User: Which surface of the target, integrase, does this minibinder cover?

Target: MHAEVPTIPPVINVDAELDHWRRQHADGALPHNSFGSYVPWIKFACDSLITQPRASNAQRDEMFQTQYALQIMPRLSESQAREFVDRCWQHVYQTSPVRLQDAPRLRA

Starting binder: NKKTFGQLTEEDHVRVLRRLIDYIAKKYGVPRSVAIRAARAVRDAVDEMSGFETPGLSKKESRELLRKLGLEEYFEELIEDYIRMIENA

Structure prediction before any mutation:
């Protein structure tokens, strides 16, 4: 979701994030699950940053809890999913050329 | 594997879970954040009772989560309500 046309990306390249995590999975860097188990969480992490780039930690917690509660037959435990989402959020911030100084709590 | 829920589409099942969240919030007058966690606990308990192997909470753990949320006395009723929502979906 875009606000008005910003010149610095709040626009996250979801395909690039998927490729990154697919490589991490192939390298054994993710806990023992199929890559498909992580895909919804990669997309969630990207979508949450696109739609609410300045969400507080409490707001991100609630967004996560809602997403987890709506899972049909969850493939990851809550803690596995949250740890992975935290890694996804961190990776976006580490690779973003746009400053995200208004969201320092994501780096806790 | 899911056995009893093969008659619902994924979209239908997500709709039931949203309905469960709304139901808990309205019926018990709790914040939506509490209702979300309670609904998750009920989902996990029912999944275990149905024989699904998931990394979700056990029935015992789900009851304990409801206890922390102040909703333990409604646990059995909520399980029955959720199952009924699935059956009628």
């Amino acid at each position: 979701m875009h606000a008005e046309v910003p010149t610095i990306p709040p626009v996250i390249n979801v395909d690039a994030e998927l490729d990154h995590w697919r490589r991490q999975h192939a390298d054994g860097a993710l806990p023992h699950n199929s890559f498909g188990s992580y895909v919804p969480w990669i997309k969630f992490a990207c979508d949450s940053l696109i739609t609410q780039p300045r969400a507080s930690n409490a707001q991100r917690d609630e967004m996560f809890q809602t997403q987890y509660a709506l899972q049909i037959m969850p493939r990851l435990s809550e803690s596995q999913a949250r740890e992975f989402v935290d890694r996804c959020w961190q990776h976006v911030y580490q690779t973003s050329p746009v400053r995200l100084q208004d969201a320092p709590r994501l780096r806790a | 594997n899911k056995k009893t829920f093969g008659q619902l589409t994924e979209e239908d099942h997500v709709r039931v879970l949203r309905r469960l969240i709304d139901y808990i919030a309205k019926k018990y007058g709790v914040p939506r954040s509490v209702a979300i966690r309670a609904a998750r606990a009920v989902r996990d308990a029912v999944d275990e009772m149905s024989g699904f192997e998931t990394p979700g909470l056990s029935k015992k753990e789900s009851r304990e989560l409801l206890r922390k949320l102040g909703l333990e006395e409604y646990f059995e009723e909520l399980i029955e309500d959720y199952i009924r929502m699935i059956e009628n979906a």

Reply: It covers the target helix from Glu62 to Leu70, the loop from Gln71 to Ser77, and Glu78 just beyond, using two helices and a loop of its own. All structures and binding outcomes here are computed, not measured.

User: Is swapping binder proline 55 to alanine a gain or a loss for binding?

Reply: A large predicted gain. In the binder's loop, proline rests against target Pro74, Arg75, Leu76 and Ser77. Alanine keeps the last three and forms a backbone-to-backbone hydrogen bond with Pro74. Binder Glu10, Val14 and Thr54 also pick up target Ile72, Leu70 and Pro74, respectively. Alanine has the backbone NH that proline lacks, which may help seat this particular sequence. The variant becomes the incumbent, on which the next round builds.

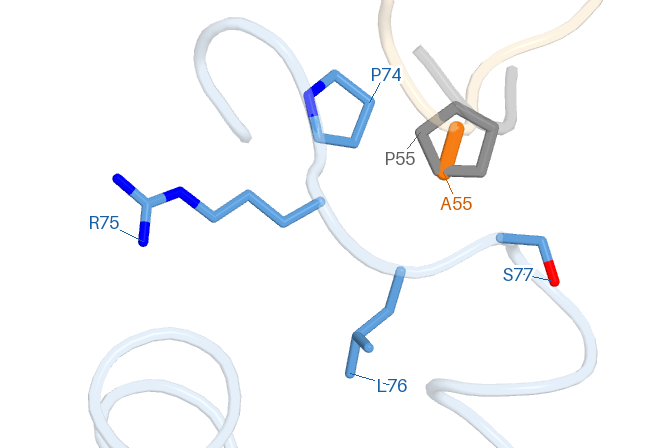
Binder proline 55 to alanine, old side chain gray and new orange, with target Pro74, Arg75, Leu76 and Ser77 in blue. Each close-up shows one of several predicted models, with close polar atoms joined by dashes; the description keeps to bonds found in a majority of the models.

User: Is the effect of phenylalanine 5 to leucine plus phenylalanine 52 to leucine positive, negative or null?

Reply: Strongly negative for predicted affinity, so the incumbent stays. Both loop phenylalanines lie against target Met73. Leu52 still does, but Leu5 has no lasting contact, and binder Ala55 leaves target Ser77. Aromatic rings may suit methionine better, though neither swap can be blamed alone.

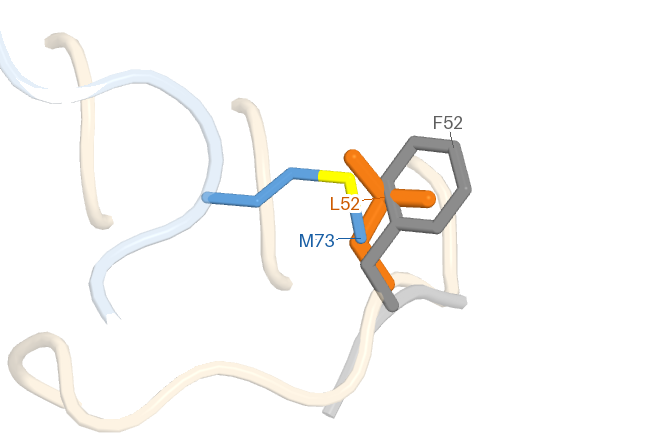
Binder phenylalanine 52 to leucine, with target Met73.

User: Does leucine 17 to methionine with aspartate 47 to isoleucine improve or worsen binding?

Reply: It improves predicted binding, and both swaps carry forward. In the binder's first helix, position 17 shifts from target Leu70 to Ala69. In the second, aspartate only grazes target Met73 and Pro74, whereas isoleucine nestles against them, plausibly a better match for their nonpolar side chains.

Binder His13 gains hydrogen bonds to the backbone of target Ala69 and Leu70, and leans on Leu70. Meanwhile binder Thr54 loses target Met73 and Pro74, and Ala55 loses target Ser77. The credit belongs to the pair.

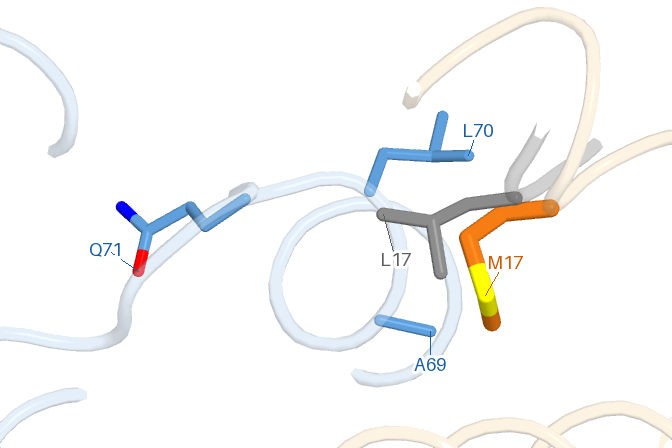
Binder leucine 17 to methionine, with target Ala69, Leu70 and Gln71.

User: Predict the consequence of alanine 55 to proline for target engagement.

Reply: Probably no change, so alanine stays. Proline gives up the hydrogen bond to target Pro74 but fits against Pro74 through Ser77, and binder Thr54 regains target Met73. Alanine's earlier advantage apparently depends on the surrounding sequence.

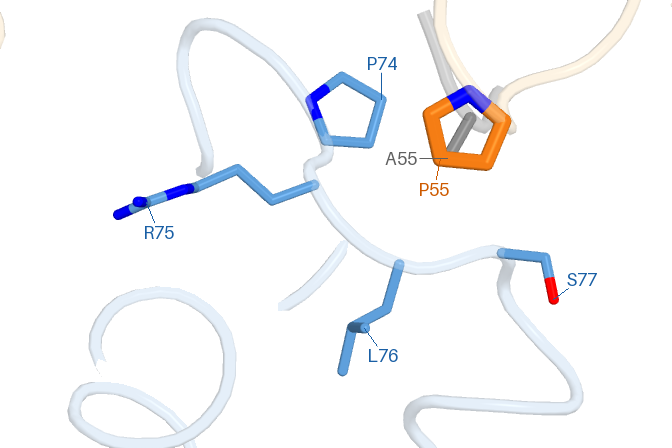
Binder alanine 55 to proline, with target Pro74 through Ser77.

User: Is histidine 13 to phenylalanine, together with alanine 55 to proline, a gain or a loss?

Reply: A predicted wash, and neither is kept. Phenylalanine cannot make histidine's hydrogen bonds to the backbone of target Ala69, Leu70 and Gln71, but it still lies against Leu70, Gln71 and Ile72. Proline again forfeits the bond to target Pro74. Binder Phe5 and Arg43 gain contact with target Met73 and Tyr68, respectively, so packing may compensate.

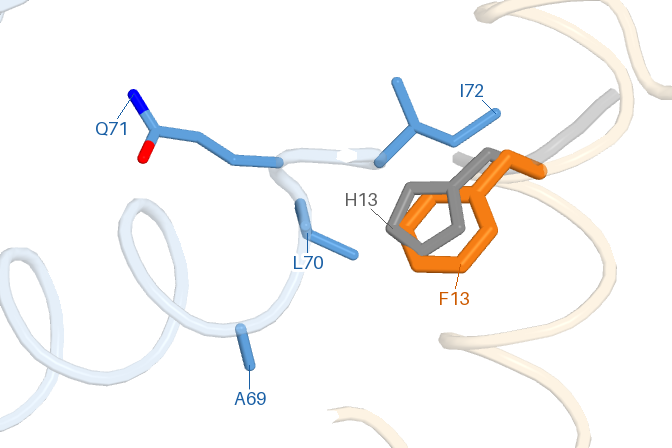
Binder histidine 13 to phenylalanine, with target Ala69 through Ile72.

User: What effect do leucine 8 to phenylalanine and glycine 56 to asparagine have on affinity?

Reply: A negative one, as modelled, so both are dropped. Either residue at loop position 8 only skims target Ile72. Gly56, also in a loop, brushes target Tyr68 and Pro74, and asparagine only Pro74. Binder His13 loses its hydrogen bond and packing with target Gln71. That may contribute, but binder Phe5 and Thr54 gain target Met73, and Arg37 gains a salt bridge to target Glu78, so the cause is unclear.

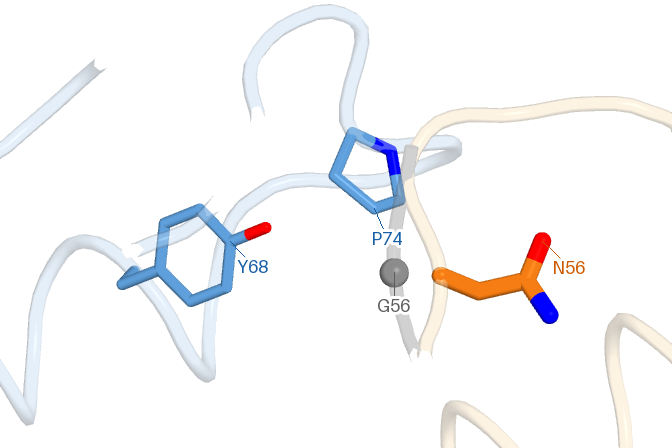
Binder glycine 56 to asparagine, with target Tyr68 and Pro74.

User: Does leucine 8 to glutamate with phenylalanine 52 to tyrosine improve or worsen binding?

Reply: Neither; the prediction looks neutral and the incumbent holds. Position 8 still hardly reaches target Ile72, and tyrosine keeps an aromatic ring on target Met73. Binder Phe5 loses target Ile72, and His13 its hydrogen bond to target Leu70, at no evident cost.

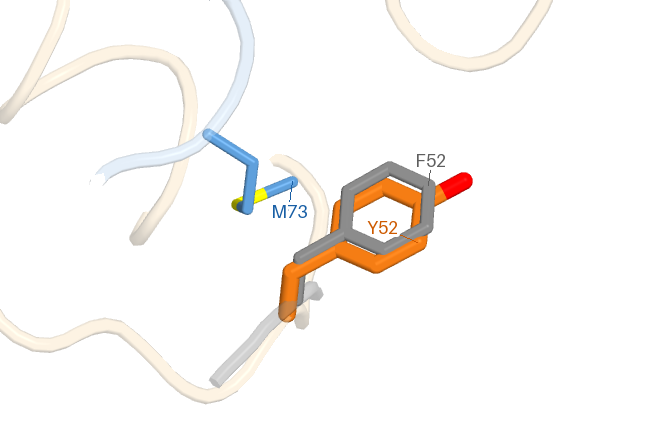
Binder phenylalanine 52 to tyrosine, with target Met73.

User: Predict what arginine 32 to leucine does to engagement.

Reply: No change is expected, so arginine stays. Both side chains, on the second helix, scarcely meet target Glu62, which suggests the positive charge contributes little there.

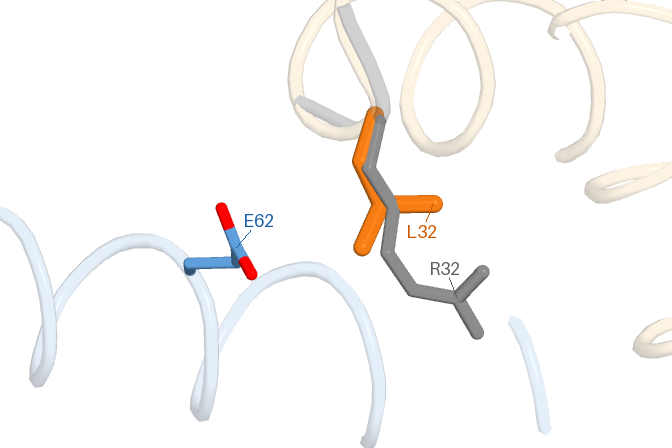
Binder arginine 32 to leucine, with target Glu62.

User: Is arginine 18 to leucine a gain or a loss?

Reply: Seemingly neither, by the prediction, and it is not adopted. This first-helix position presses on target Leu70 either way. Leucine probably supplies the same nonpolar contact as arginine's hydrocarbon stem.

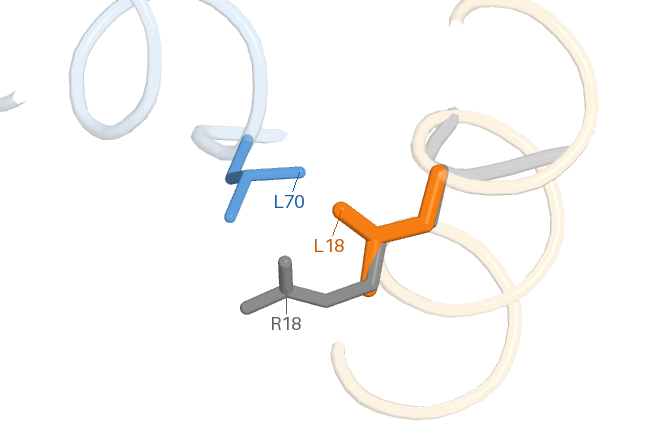
Binder arginine 18 to leucine, with target Leu70.

User: Is glutamate 53 to arginine positive, negative or null for affinity?

Reply: Null, as computed, leaving the incumbent in place. Either loop residue makes only glancing contact with target Met73, so the reversed charge appears to have no partner to attract or repel.

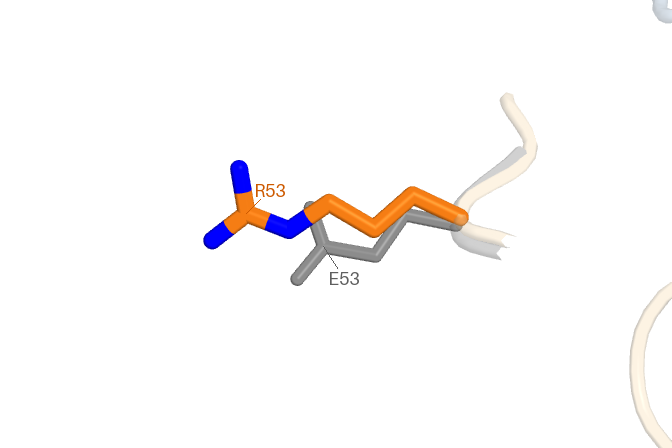
Binder glutamate 53 to arginine, with no target residue near enough to draw.

User: Does aspartate 44 to serine improve or worsen binding?

Reply: It worsens predicted binding greatly and is discarded. Aspartate, on the second helix, merely brushes target Pro74, yet the serine variant cannot be placed reliably on the target. Direct contacts do not explain this. Aspartate might steady the nearby binder Arg40 or Arg43, but that is conjecture.

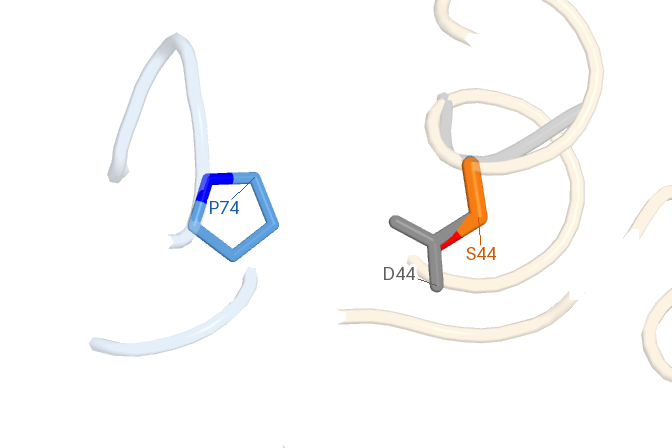
Binder aspartate 44 to serine, laid onto the incumbent's pose, with target Pro74.

User: What follows for engagement from serine 33 to tyrosine?

Reply: Probably no change in modelled engagement, so serine remains. Despite its bulk, tyrosine at this second-helix position only grazes target Glu62, as serine does.

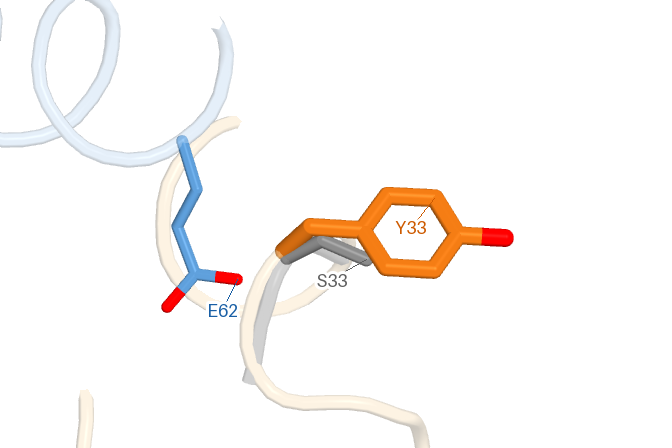
Binder serine 33 to tyrosine, with target Glu62.

User: Is alanine 55 to glutamate a gain or a loss?

Reply: A wash in the prediction, and alanine stays. Glutamate preserves the backbone bond to target Pro74 and the contacts with Arg75 and Leu76. No salt bridge to Arg75 appears, so the charge seems to add nothing.

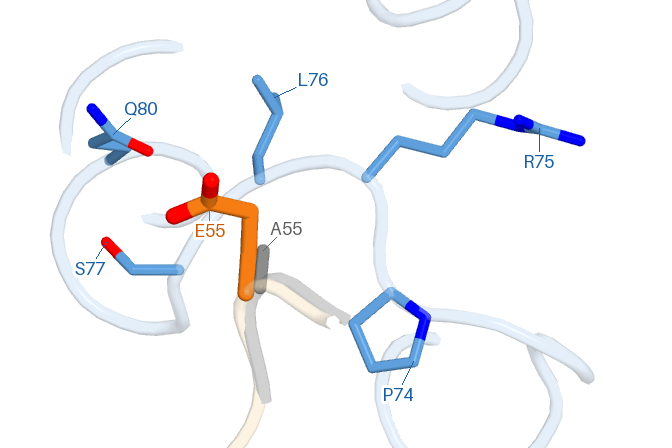
Binder alanine 55 to glutamate, with target Pro74 through Ser77 and Gln80.

User: Is the effect of arginine 18 to tyrosine plus alanine 55 to tyrosine positive, negative or null?

Reply: Null for predicted affinity, so neither carries forward. Tyr18 takes over arginine's contact with target Leu70. Tyr55 lies along target Pro74, Arg75 and Leu76, and exchanges the backbone bond for a hydrogen bond to target Asn33, perhaps an even trade.

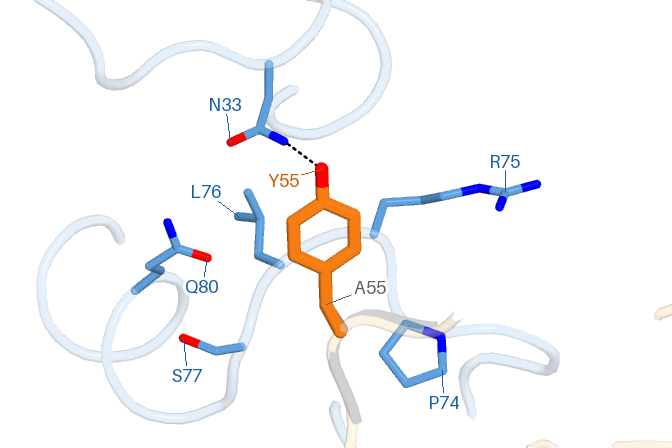
Binder alanine 55 to tyrosine, with target Asn33, Pro74 through Ser77, and Gln80.

User: Does histidine 13 to phenylalanine with isoleucine 47 to alanine improve or worsen binding?

Reply: Neither; this round computes as neutral and the incumbent stands. Phe13 loses histidine's hydrogen bonds while staying against target Leu70, Gln71 and Ile72. Ala47 lets go of target Met73 and Pro74, and binder Arg43 no longer rests on target Ala69. However, binder Thr54 now reaches both Met73 and Pro74, and Phe5 reaches Met73, possibly covering for the missing isoleucine.

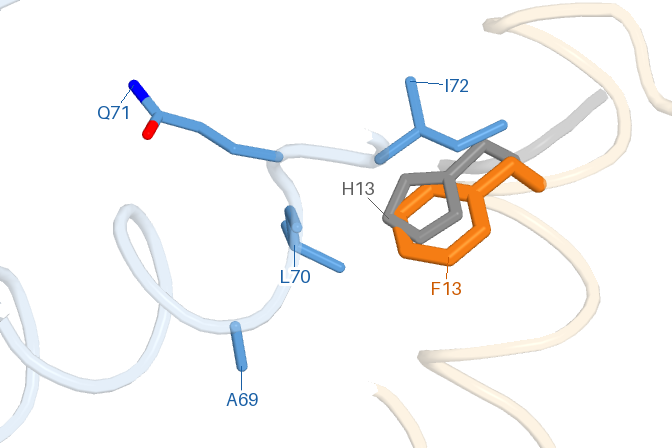
Binder histidine 13 to phenylalanine, with target Ala69, Leu70, Gln71 and Ile72.

User: Predict the consequence of serine 33 to threonine.

Reply: Engagement is expected to stay the same, so the swap is set aside. Threonine, with its extra methyl group, settles against target Glu62 where serine only skims it, but this peripheral contact seems to matter little.

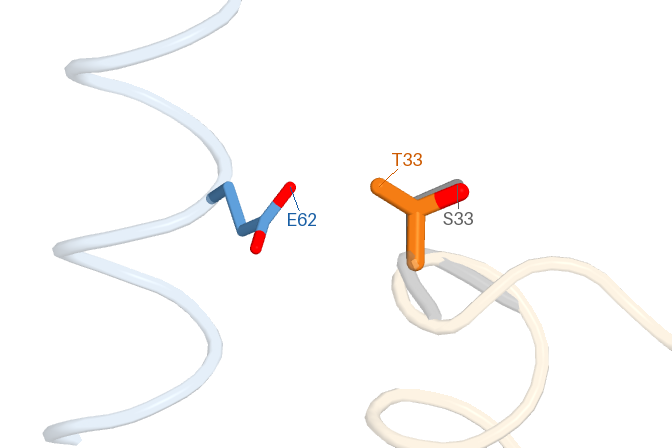
Binder serine 33 to threonine, with target Glu62.

User: Which design is best overall?

Reply: The incumbent carrying proline 55 to alanine, leucine 17 to methionine and aspartate 47 to isoleucine. It is predicted to bind far better than the start, with a confidently modelled interface.

Final binder: NKKTFGQLTEEDHVRVMRRLIDYIAKKYGVPRSVAIRAARAVRDAVIEMSGFETAGLSKKESRELLRKLGLEEYFEELIEDYIRMIENA

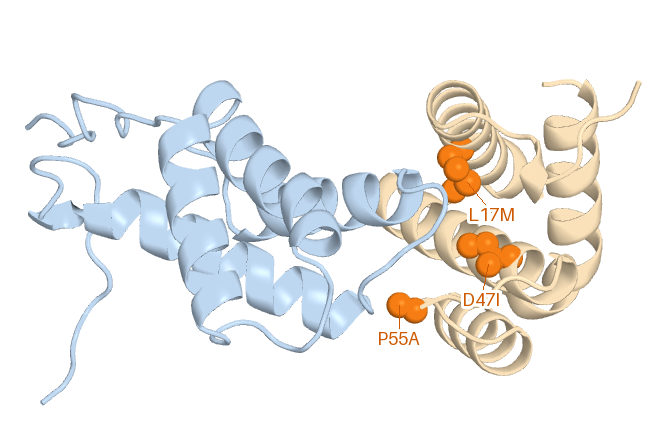
The whole final complex, target pale blue and binder pale orange, with side chains that differ from the start as orange spheres.

User: What does this target want from a binder?

Reply: The predictions favor nonpolar cover over target Ala69, Leu70, Ile72, Met73 and Pro74, supplied by binder Phe5, Val14, Met17, Ile47 and Phe52. Binder position 13 accommodates histidine or phenylalanine in the combinations tried, and position 18 accepts several side chains that reach target Leu70. Alanine at binder 55 allows a backbone bond to target Pro74, though the position is tolerant once Met17 and Ile47 are present.

On the binder's second helix, Arg40 forms a salt bridge with target Glu78, Arg43 bonds to the target backbone at Tyr68, Ala69 and Gln71, and Ile36 and Arg37 lie against target Gln65. These look worth keeping, although no swap tests them. Swaps at binder 32, 33 and 53 offer no predicted benefit.

The predictions disfavor serine in place of binder Asp44, leucines at both 5 and 52, and phenylalanine at 8 combined with asparagine at 56.